# Mutating a helical minibinder against clostridial TsaE

The target was TsaE from Clostridia, a protein involved in making the tRNA modification threonylcarbamoyladenosine. The site comprised helices and loops in which acidic side chains lay among hydrophobic ones.

Target sequence: MGTRSGIRKKTTKSAAQTVREGMKLAGELQPGDIVLLSGDLGAGKTHFTKGILKGLGAAEDAVSPSFTIVNEHRTGRVPLIHMDVYRLGDIDELYELGFEEYLTGEAVVVIEWADKFPELAELPGRVFSVDIRRRDDIDPDRREIRTRRPDGREDNKC

Starting binder, 65 residues: PKPPSEMSPSELARYIRPERNKSHFKTRHELMKAIKKAEKLSPELTKILKQTLKDMDEALLRLNQ

Here is the predicted structure of the unmutated complex.
């Protein structure tokens, strides 16, 4: 009862703080985990992904894969597949790119603009949903980050 | 590499997992498309297909344990 929804709320006041929140999430991630990022342009999705990469120990920095759609990062403790679906017209195009090839259980998959395809939130397994919102009405550097953790799977750490 | 006939059960589980997962998600996508079509046509068929989706996802999760 109560607050067992798995939603974590955080406020950040700089890009560096948003990176740190991504680093914190990386400590909870396992091979096969999916991270769904939502938020408007400039909300900090790529900064959050930079944090995840740093937390996994990767040597390279994250840049938005808006042109390439997929960037693979294989230098950290777990491969990270960084996707941006903004330019895709429907979810069939994601599978035409070989999306299932990244769902073998060996990598963490981070998807920017993931709310564009609601079906992604219905995928089985450990799915984290991260919504980053600007609050320019309060402070142009302020972000509100809401993280929904996987339902019923947080105790499966191995 | 060792052929599957020579693997232990735990070795077999690791060996088949990548291909099983890929096949699962590919089939799952086709089922989701079928569900979208069924939603326009038949509540009964939609219910059956959604239950099928739930059952296959639950089976995947048990097999990945």
């Amino acid at each position: 009862m109560g607050t067992r929804s798995g939603i974590r709320k955080k406020t950040t006041k700089s890009a560096a703080q948003t990176v740190r929140e991504g680093m914190k999430l990386a400590g909870e991630l396992q091979p096969g985990d999916i991270v769904l990022l939502s938020g408007d342009l400039g909300a900090g999705k790529t900064h959050f992904t930079k944090g995840i990469l740093k937390g996994l120990g990767a040597a390279e920095d994250a840049v938005s894969p808006s042109f390439t759609i997929v960037n693979e990062h294989r230098t950290g403790r777990v491969p990270l597949i960084h996707m941006d679906v903004y330019r895709l017209g429907d979810i069939d195009e994601l599978y035409e790119l070989g999306f299932e090839e990244y769902l073998t259980g060996e990598a963490v998959v981070v998807i920017e603009w993931a709310d564009k395809f609601p079906e992604l939130a219905e995928l089985p397994g450990r799915v984290f949903s991260v919504d980053i919102r600007r609050r320019d009405d309060i402070d142009p550097d302020r972000r509100e980050i809401r993280t929904r953790r996987p339902d019923g799977r947080e105790d499966n750490k191995c | 590499p060792k052929p599957p006939s020579e693997m232990s059960p735990s070795e077999l589980a690791r060996y088949i997992r990548p291909e099983r997962n890929k096949s699962h998600f590919k089939t799952r996508h086709e089922l989701m498309k079928a569900i979208k079509k069924a939603e326009k046509l038949s509540p009964e068929l939609t219910k059956i297909l959604k239950q099928t989706l739930k059952d296959m996802d639950e089976a995947l999760l048990r097999l990945n344990q």

Nothing here was measured; all structures and outcomes were computed predictions.

Helix 1 of the starting binder supplied most of the interface, while helix 2 met the target at P124. This design was the first incumbent, meaning the best so far, and each candidate was built from and compared with the incumbent of the moment.

## H29I

The H29I candidate was predicted to bind far worse. In helix 1, the histidine had rested against target I91, D92 and Y95 and hydrogen-bonded to D92. With isoleucine, the binder could not be placed reliably. A branched hydrocarbon offers a carboxylate no hydrogen bond, which may explain the loss.

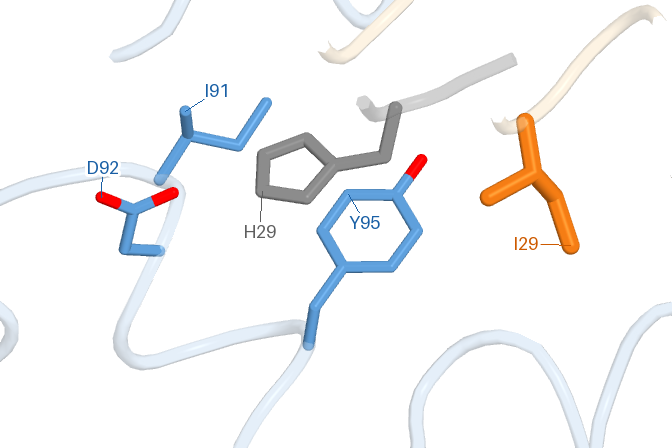
H29I laid onto the earlier pose near target I91, D92 and Y95, with the old side chain gray, the new one orange and target residues blue. Only one of the repeated predictions is pictured each time, with dashes for its possible hydrogen bonds; the text goes by what most predictions agree on, which may be fewer bonds.

## N21E, K33R and L61M

Together, N21E, K33R and L61M were expected to reduce affinity sharply. Binder N21 had hydrogen-bonded to the backbone of target T104, K33 had formed a salt bridge with target D92, and L61 had touched target P124. No dependable binding mode emerged. Replacing a neutral amide with an acid beside an acidic surface was a plausible cause, though not an isolated one.

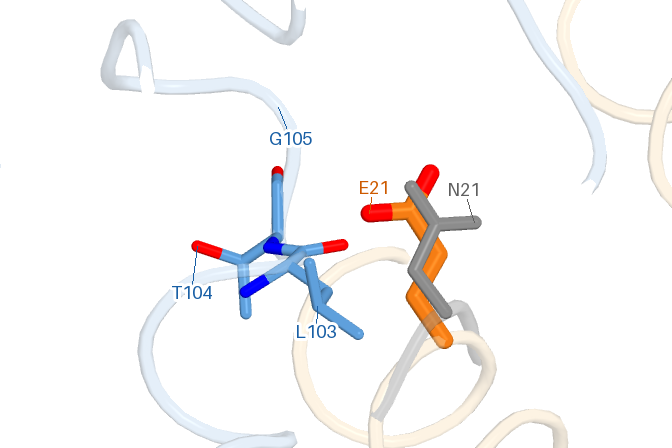
N21E beside target L103, T104 and G105.

## P18S, K22E and K33P

The candidate carrying P18S, K22E and K33P in helix 1 was predicted to bind much worse, and its position on the target was uncertain. Binder P18 had touched target T104, while K22 and K33 had formed salt bridges with target E101 and D92, respectively. Reversing one charge and removing the other probably hurt, and the new proline may also have strained the helix.

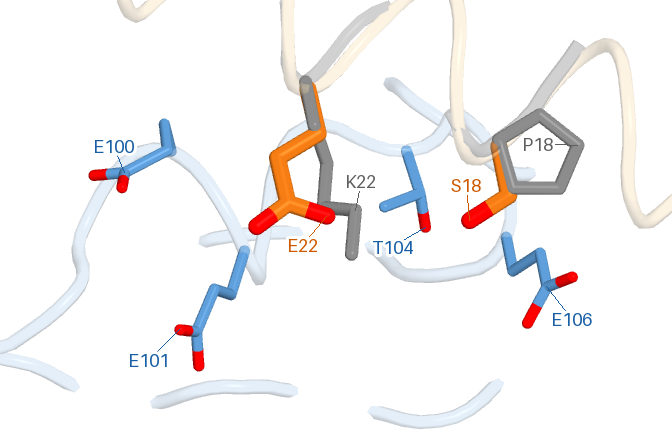
K22E and P18S with target E100, E101, T104 and E106.

## N21D, F25A and D57S

A large drop in affinity was expected from N21D, F25A and D57S, which gave no trustworthy complex. Binder F25 had lain against target L103, L123 and P124, a hydrophobic patch that alanine could scarcely cover. Aspartate lacked the amide of N21, which had bonded to the target T104 backbone, and serine shortened a helix 2 side chain touching target P124. Any of these could have contributed.

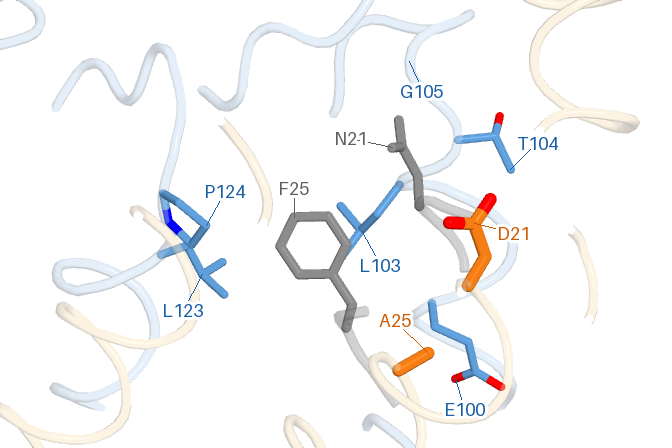
F25A and N21D superimposed on the earlier pose, with target E100, L103, T104, G105, L123 and P124.

## L61M

On its own, L61M left predicted affinity about the same. Methionine preserved this helix 2 position's contact with target P124 and also reached G125. One medium-sized hydrophobic side chain apparently served as well as the other, and the starting design remained the incumbent.

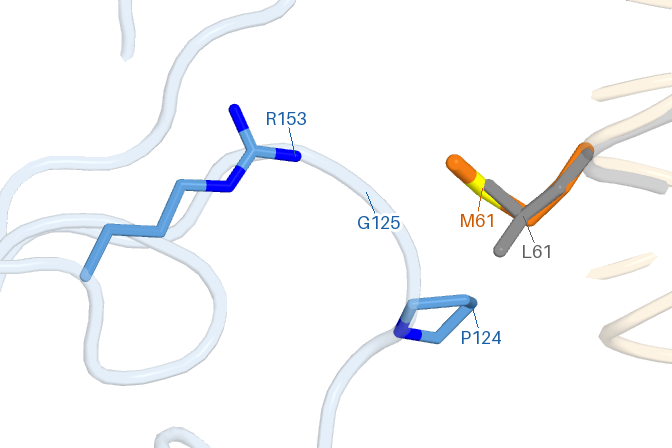
L61M near target P124, G125 and R153.

## P18R

With P18R, the design was predicted to bind better and became the incumbent. Proline had simply rested against target T104. Arginine kept that contact, hydrogen-bonded to T104 and formed a salt bridge with target E106. Elsewhere on helix 1, binder R14 gained a salt bridge to E106 and K26 met target E100. A long, positive side chain seemed to suit this acidic loop, and removing proline may also have helped the helix.

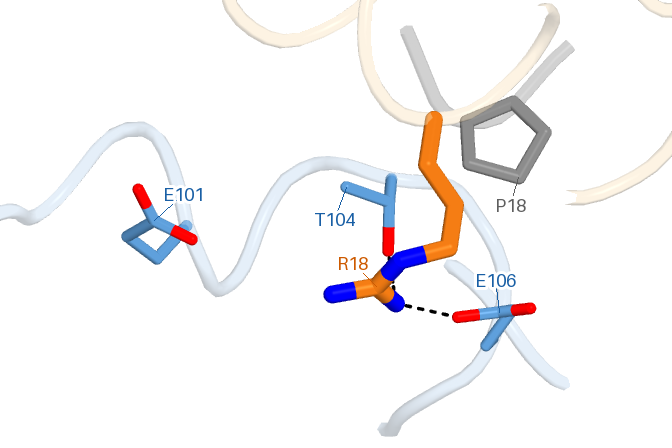
P18R with target E101, T104 and E106.

## R18L, F25M and L61M

Combining R18L, F25M and L61M was expected to reduce affinity. Leucine at 18 still touched target T104 and E106 but made neither the hydrogen bond nor the salt bridge, although binder R17 now paired with E106. M25 kept target L103 and P124 while trading L123 for E100, and M61 shifted from target P124 to G125. The lost polar bonds and thinner hydrophobic coverage were both possible causes.

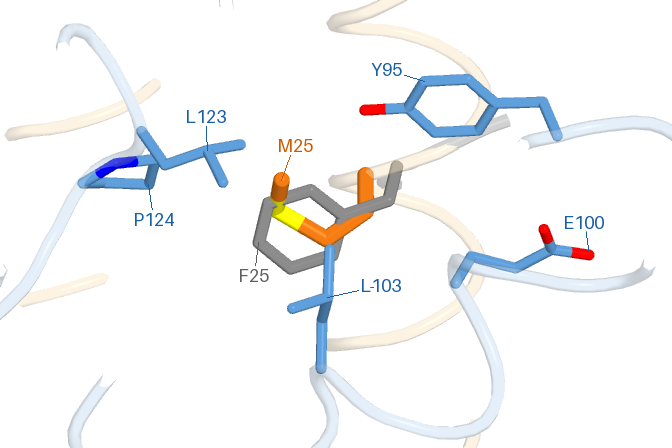
F25M among target Y95, E100, L103, L123 and P124.

## H24F, M32Y and L60H

The mutations H24F, M32Y and L60H were expected to enhance affinity, and all three joined P18R in the new incumbent. In helix 1, F24 reached target P124, where histidine had made no steady contact. Y32 retained methionine's contact with target E119 and added packing and a hydrogen bond with E122. In helix 2, H60 only grazed target P124, and leucine had had no lasting partner.

Binder H29 also gained a hydrogen bond to target E119 while losing its packing against I91 and D92, and binder K36 lost its salt bridge to E119. The new aromatic contacts at 24 and 32 offered a reasonable explanation for the net gain, but no mutation was tested separately.

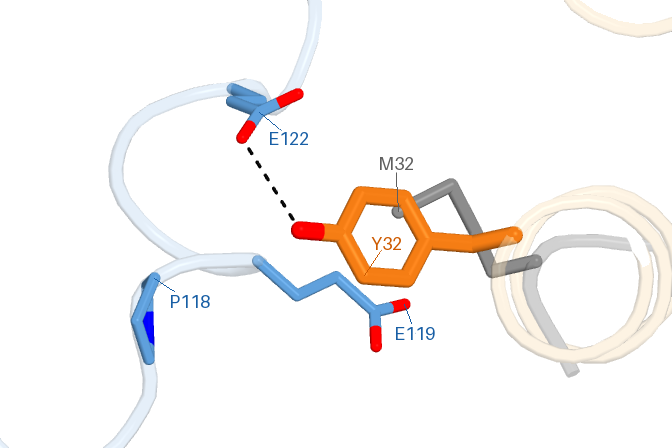
M32Y beside target P118, E119 and E122.

## H29R

H29R produced a candidate predicted to bind worse. Histidine had hydrogen-bonded to target D92 and E119 while leaning on Y95. Arginine formed salt bridges with both acids and still touched Y95, but binder K33 lost its packing against D92. Since isoleucine had also fared poorly, this position seemed to favor a compact polar ring, which complementary charge alone could not replace.

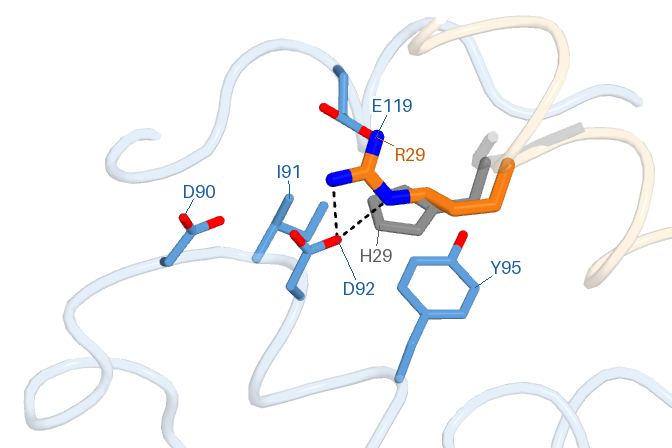
H29R with target D90, I91, D92, Y95 and E119.

## D57H

D57H was expected to reduce affinity greatly. Both aspartate and histidine touched target P124 from helix 2. Binder L61 lost its own contact with P124, while binder R28 gained one with target L123. These modest shifts did not account for so large an effect.

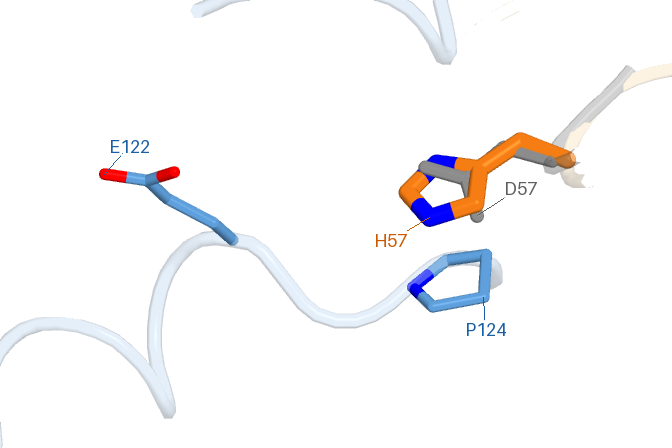
D57H near target E122 and P124.

## R62K

The R62K candidate was predicted to bind about as well as the incumbent and was not kept. Neither side chain made steady target contact from this helix 2 position, and the exchange preserved the positive charge.

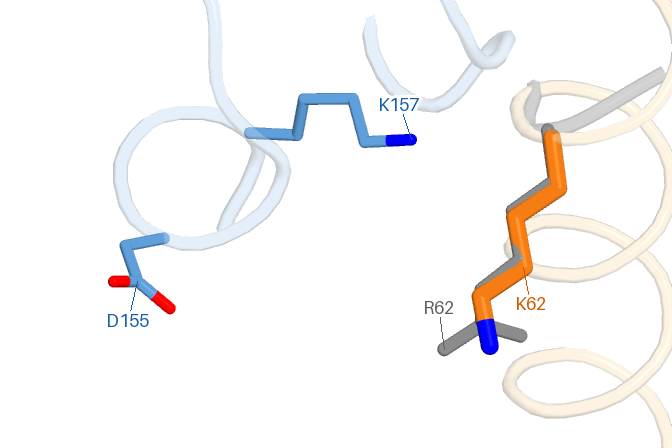
R62K with target D155 and K157.

## T52I

No appreciable change in affinity was expected from T52I. This helix 2 residue had no persistent target partner as either threonine or isoleucine, so the added hydrophobicity apparently offered the interface nothing. The incumbent kept T52.

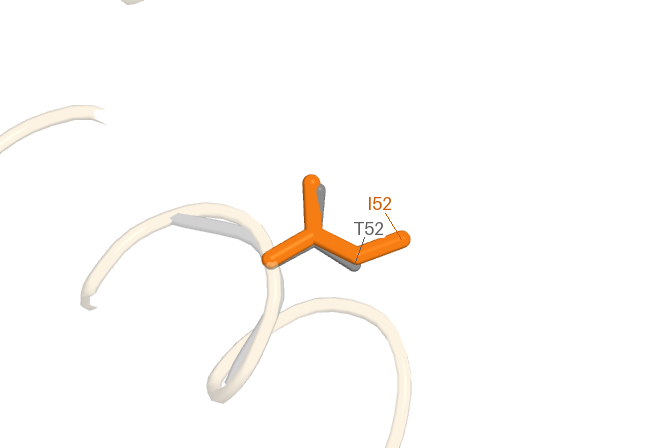
T52I, with no target residue close enough to draw.

## F25W, K26L and R28K

With F25W, K26L and R28K in helix 1, the candidate was predicted to bind far worse and had no well-defined placement. Binder F25 had covered the hydrophobic patch, K26 had touched target E100, and R28 had hydrogen-bonded to the target E122 backbone. Tryptophan may have been too bulky, leucine removed a charge beside an acid, and lysine may not have reproduced arginine's bonding geometry. Their shares could not be separated.

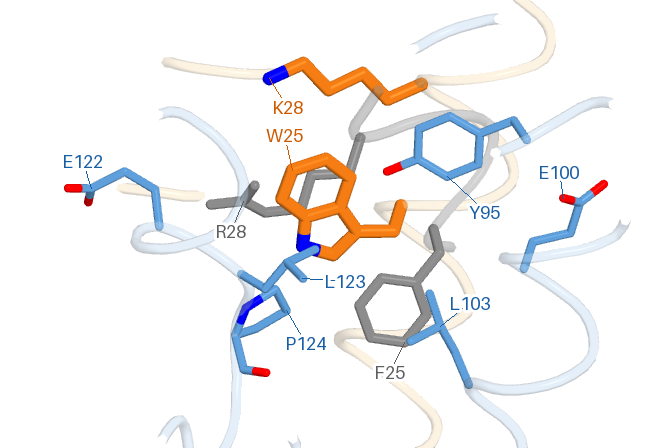
F25W and R28K with target Y95, E100, L103, E122, L123 and P124.

## R28W, R62E and Q65H

Reduced affinity was expected for R28W, R62E and Q65H. Tryptophan spread across target E119, E122, L123 and P124 but lacked arginine's hydrogen bond to the E122 backbone. Binder H29 gained packing against target E119, whereas K33 and L61 lost theirs against target D92 and P124, respectively. Positions 62 and 65, the latter in the terminal loop, made no steady contact before or after. Broader packing may have been a poor substitute for the hydrogen bond, although the binder's lower positive charge could also have mattered.

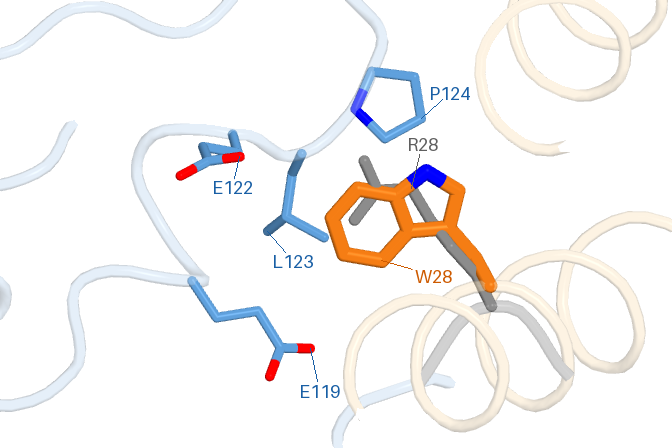
R28W against target E119, E122, L123 and P124.

## D57E

The D57E candidate was predicted to bind much worse. Aspartate had touched target P124, but with glutamate the complex was too uncertain to assign contacts. The mutation kept the charge and added only a methylene group. Taken with D57H, it suggested that size or shape mattered here, for reasons the contacts did not reveal.

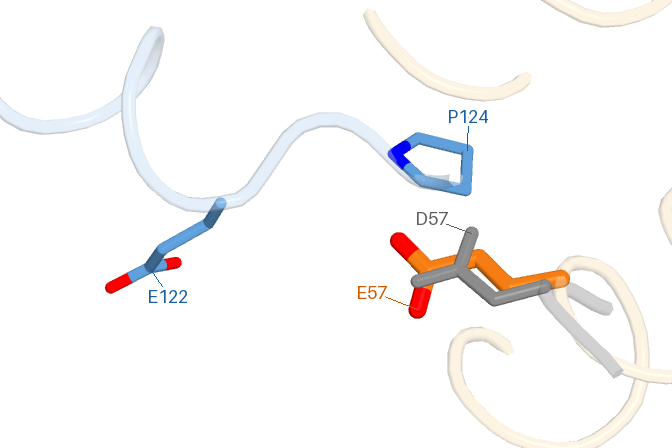
D57E beside target E122 and P124.

## E30P

Predicted binding was essentially unchanged by E30P, which was not carried forward. Neither residue engaged the target steadily. Proline often disturbs a helix, yet it appeared to be tolerated at this point in helix 1.

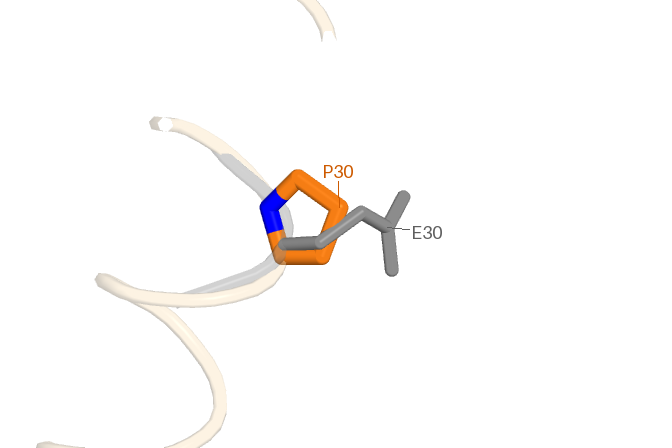
E30P, with no target residue within drawing range.

## K22N, R28M and K33R

K22N, R28M and K33R were together expected to reduce affinity severely, and no reliable arrangement of the complex was found. Asparagine could not replace the salt bridge from K22 to target E101, nor could methionine's side chain donate a hydrogen bond to the target E122 backbone. Arginine retained the charge with which K33 had paired with target D92. The two losses of charge were the likelier causes, but K33R was never examined alone.

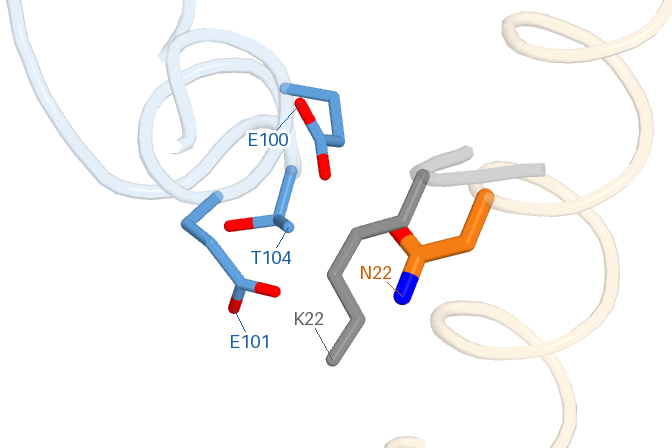
K22N laid onto the earlier pose, with target E100, E101 and T104.

## K22H, F25Y and D57V

The candidate with K22H, F25Y and D57V was predicted to bind far worse, with no credible docking position. Shorter and mostly neutral, histidine was unlikely to preserve the salt bridge to target E101. Tyrosine added a hydroxyl to the ring that had covered target L103, L123 and P124. Valine replaced the aspartate beside P124, a position already sensitive to single mutations, so the loss could not be assigned to helix 1 in particular.

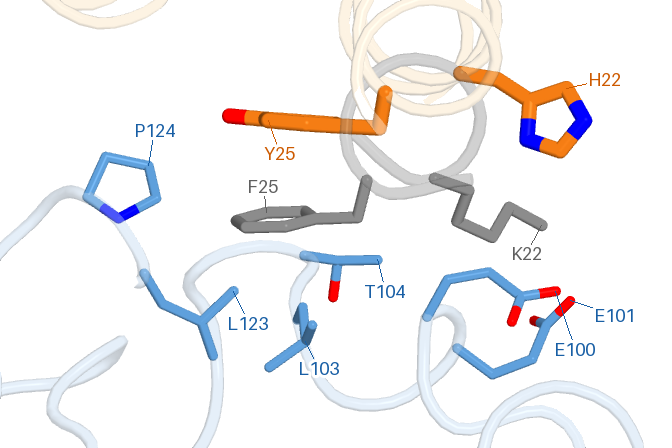
F25Y and K22H superimposed on the earlier pose, with target E100, E101, L103, T104, L123 and P124.

## The resulting design: P18R, H24F, M32Y and L60H

The best design overall carried P18R, H24F, M32Y and L60H. It was predicted to bind far better than the starting binder, and its interface was modelled with confidence.

Final sequence: PKPPSEMSPSELARYIRRERNKSFFKTRHELYKAIKKAEKLSPELTKILKQTLKDMDEAHLRLNQ

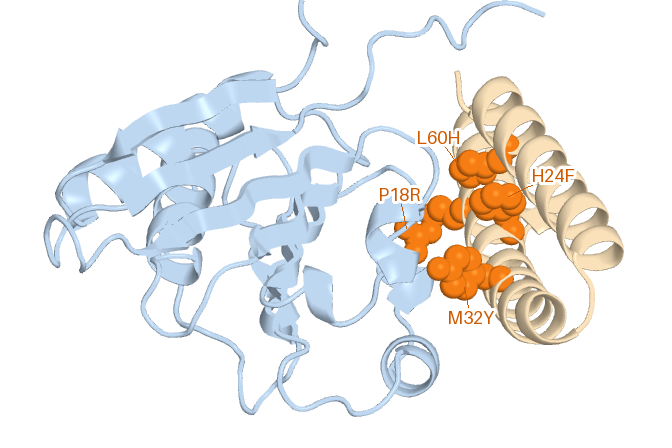
The whole final complex, with the target pale blue, the binder pale orange and side chains that differ from the start as orange spheres.

## What the predictions favored

The predictions favored a helix 1 that lined the target's acids with positive side chains: binder R14 and R18 at E106, K22 at E101, K26 at E100 and K33 at D92. Of these, only arginine at 18 had its benefit isolated. Hydrogen bonds complemented the charges, with binder N21 and R28 reaching the target backbone at T104 and E122, H29 bridging target D92 and E119, and Y32 meeting target E122.

The target's hydrophobic patch at L103, L123 and P124 was best served by phenylalanine at binder position 25, with F24, D57 and L61 gathered around the proline. Methionine was tolerated at 61 in the starting design.

The clearest changes to avoid were replacements of binder H29 or D57, where even an added complementary charge or a slightly longer acid, respectively, lowered predicted affinity. Changes to binder N21, K22, F25, K26, R28 and K33 were also disfavored, though only tested in combinations. Single mutations at 30, 52 and 62, which lacked steady target contacts, offered no predicted gain.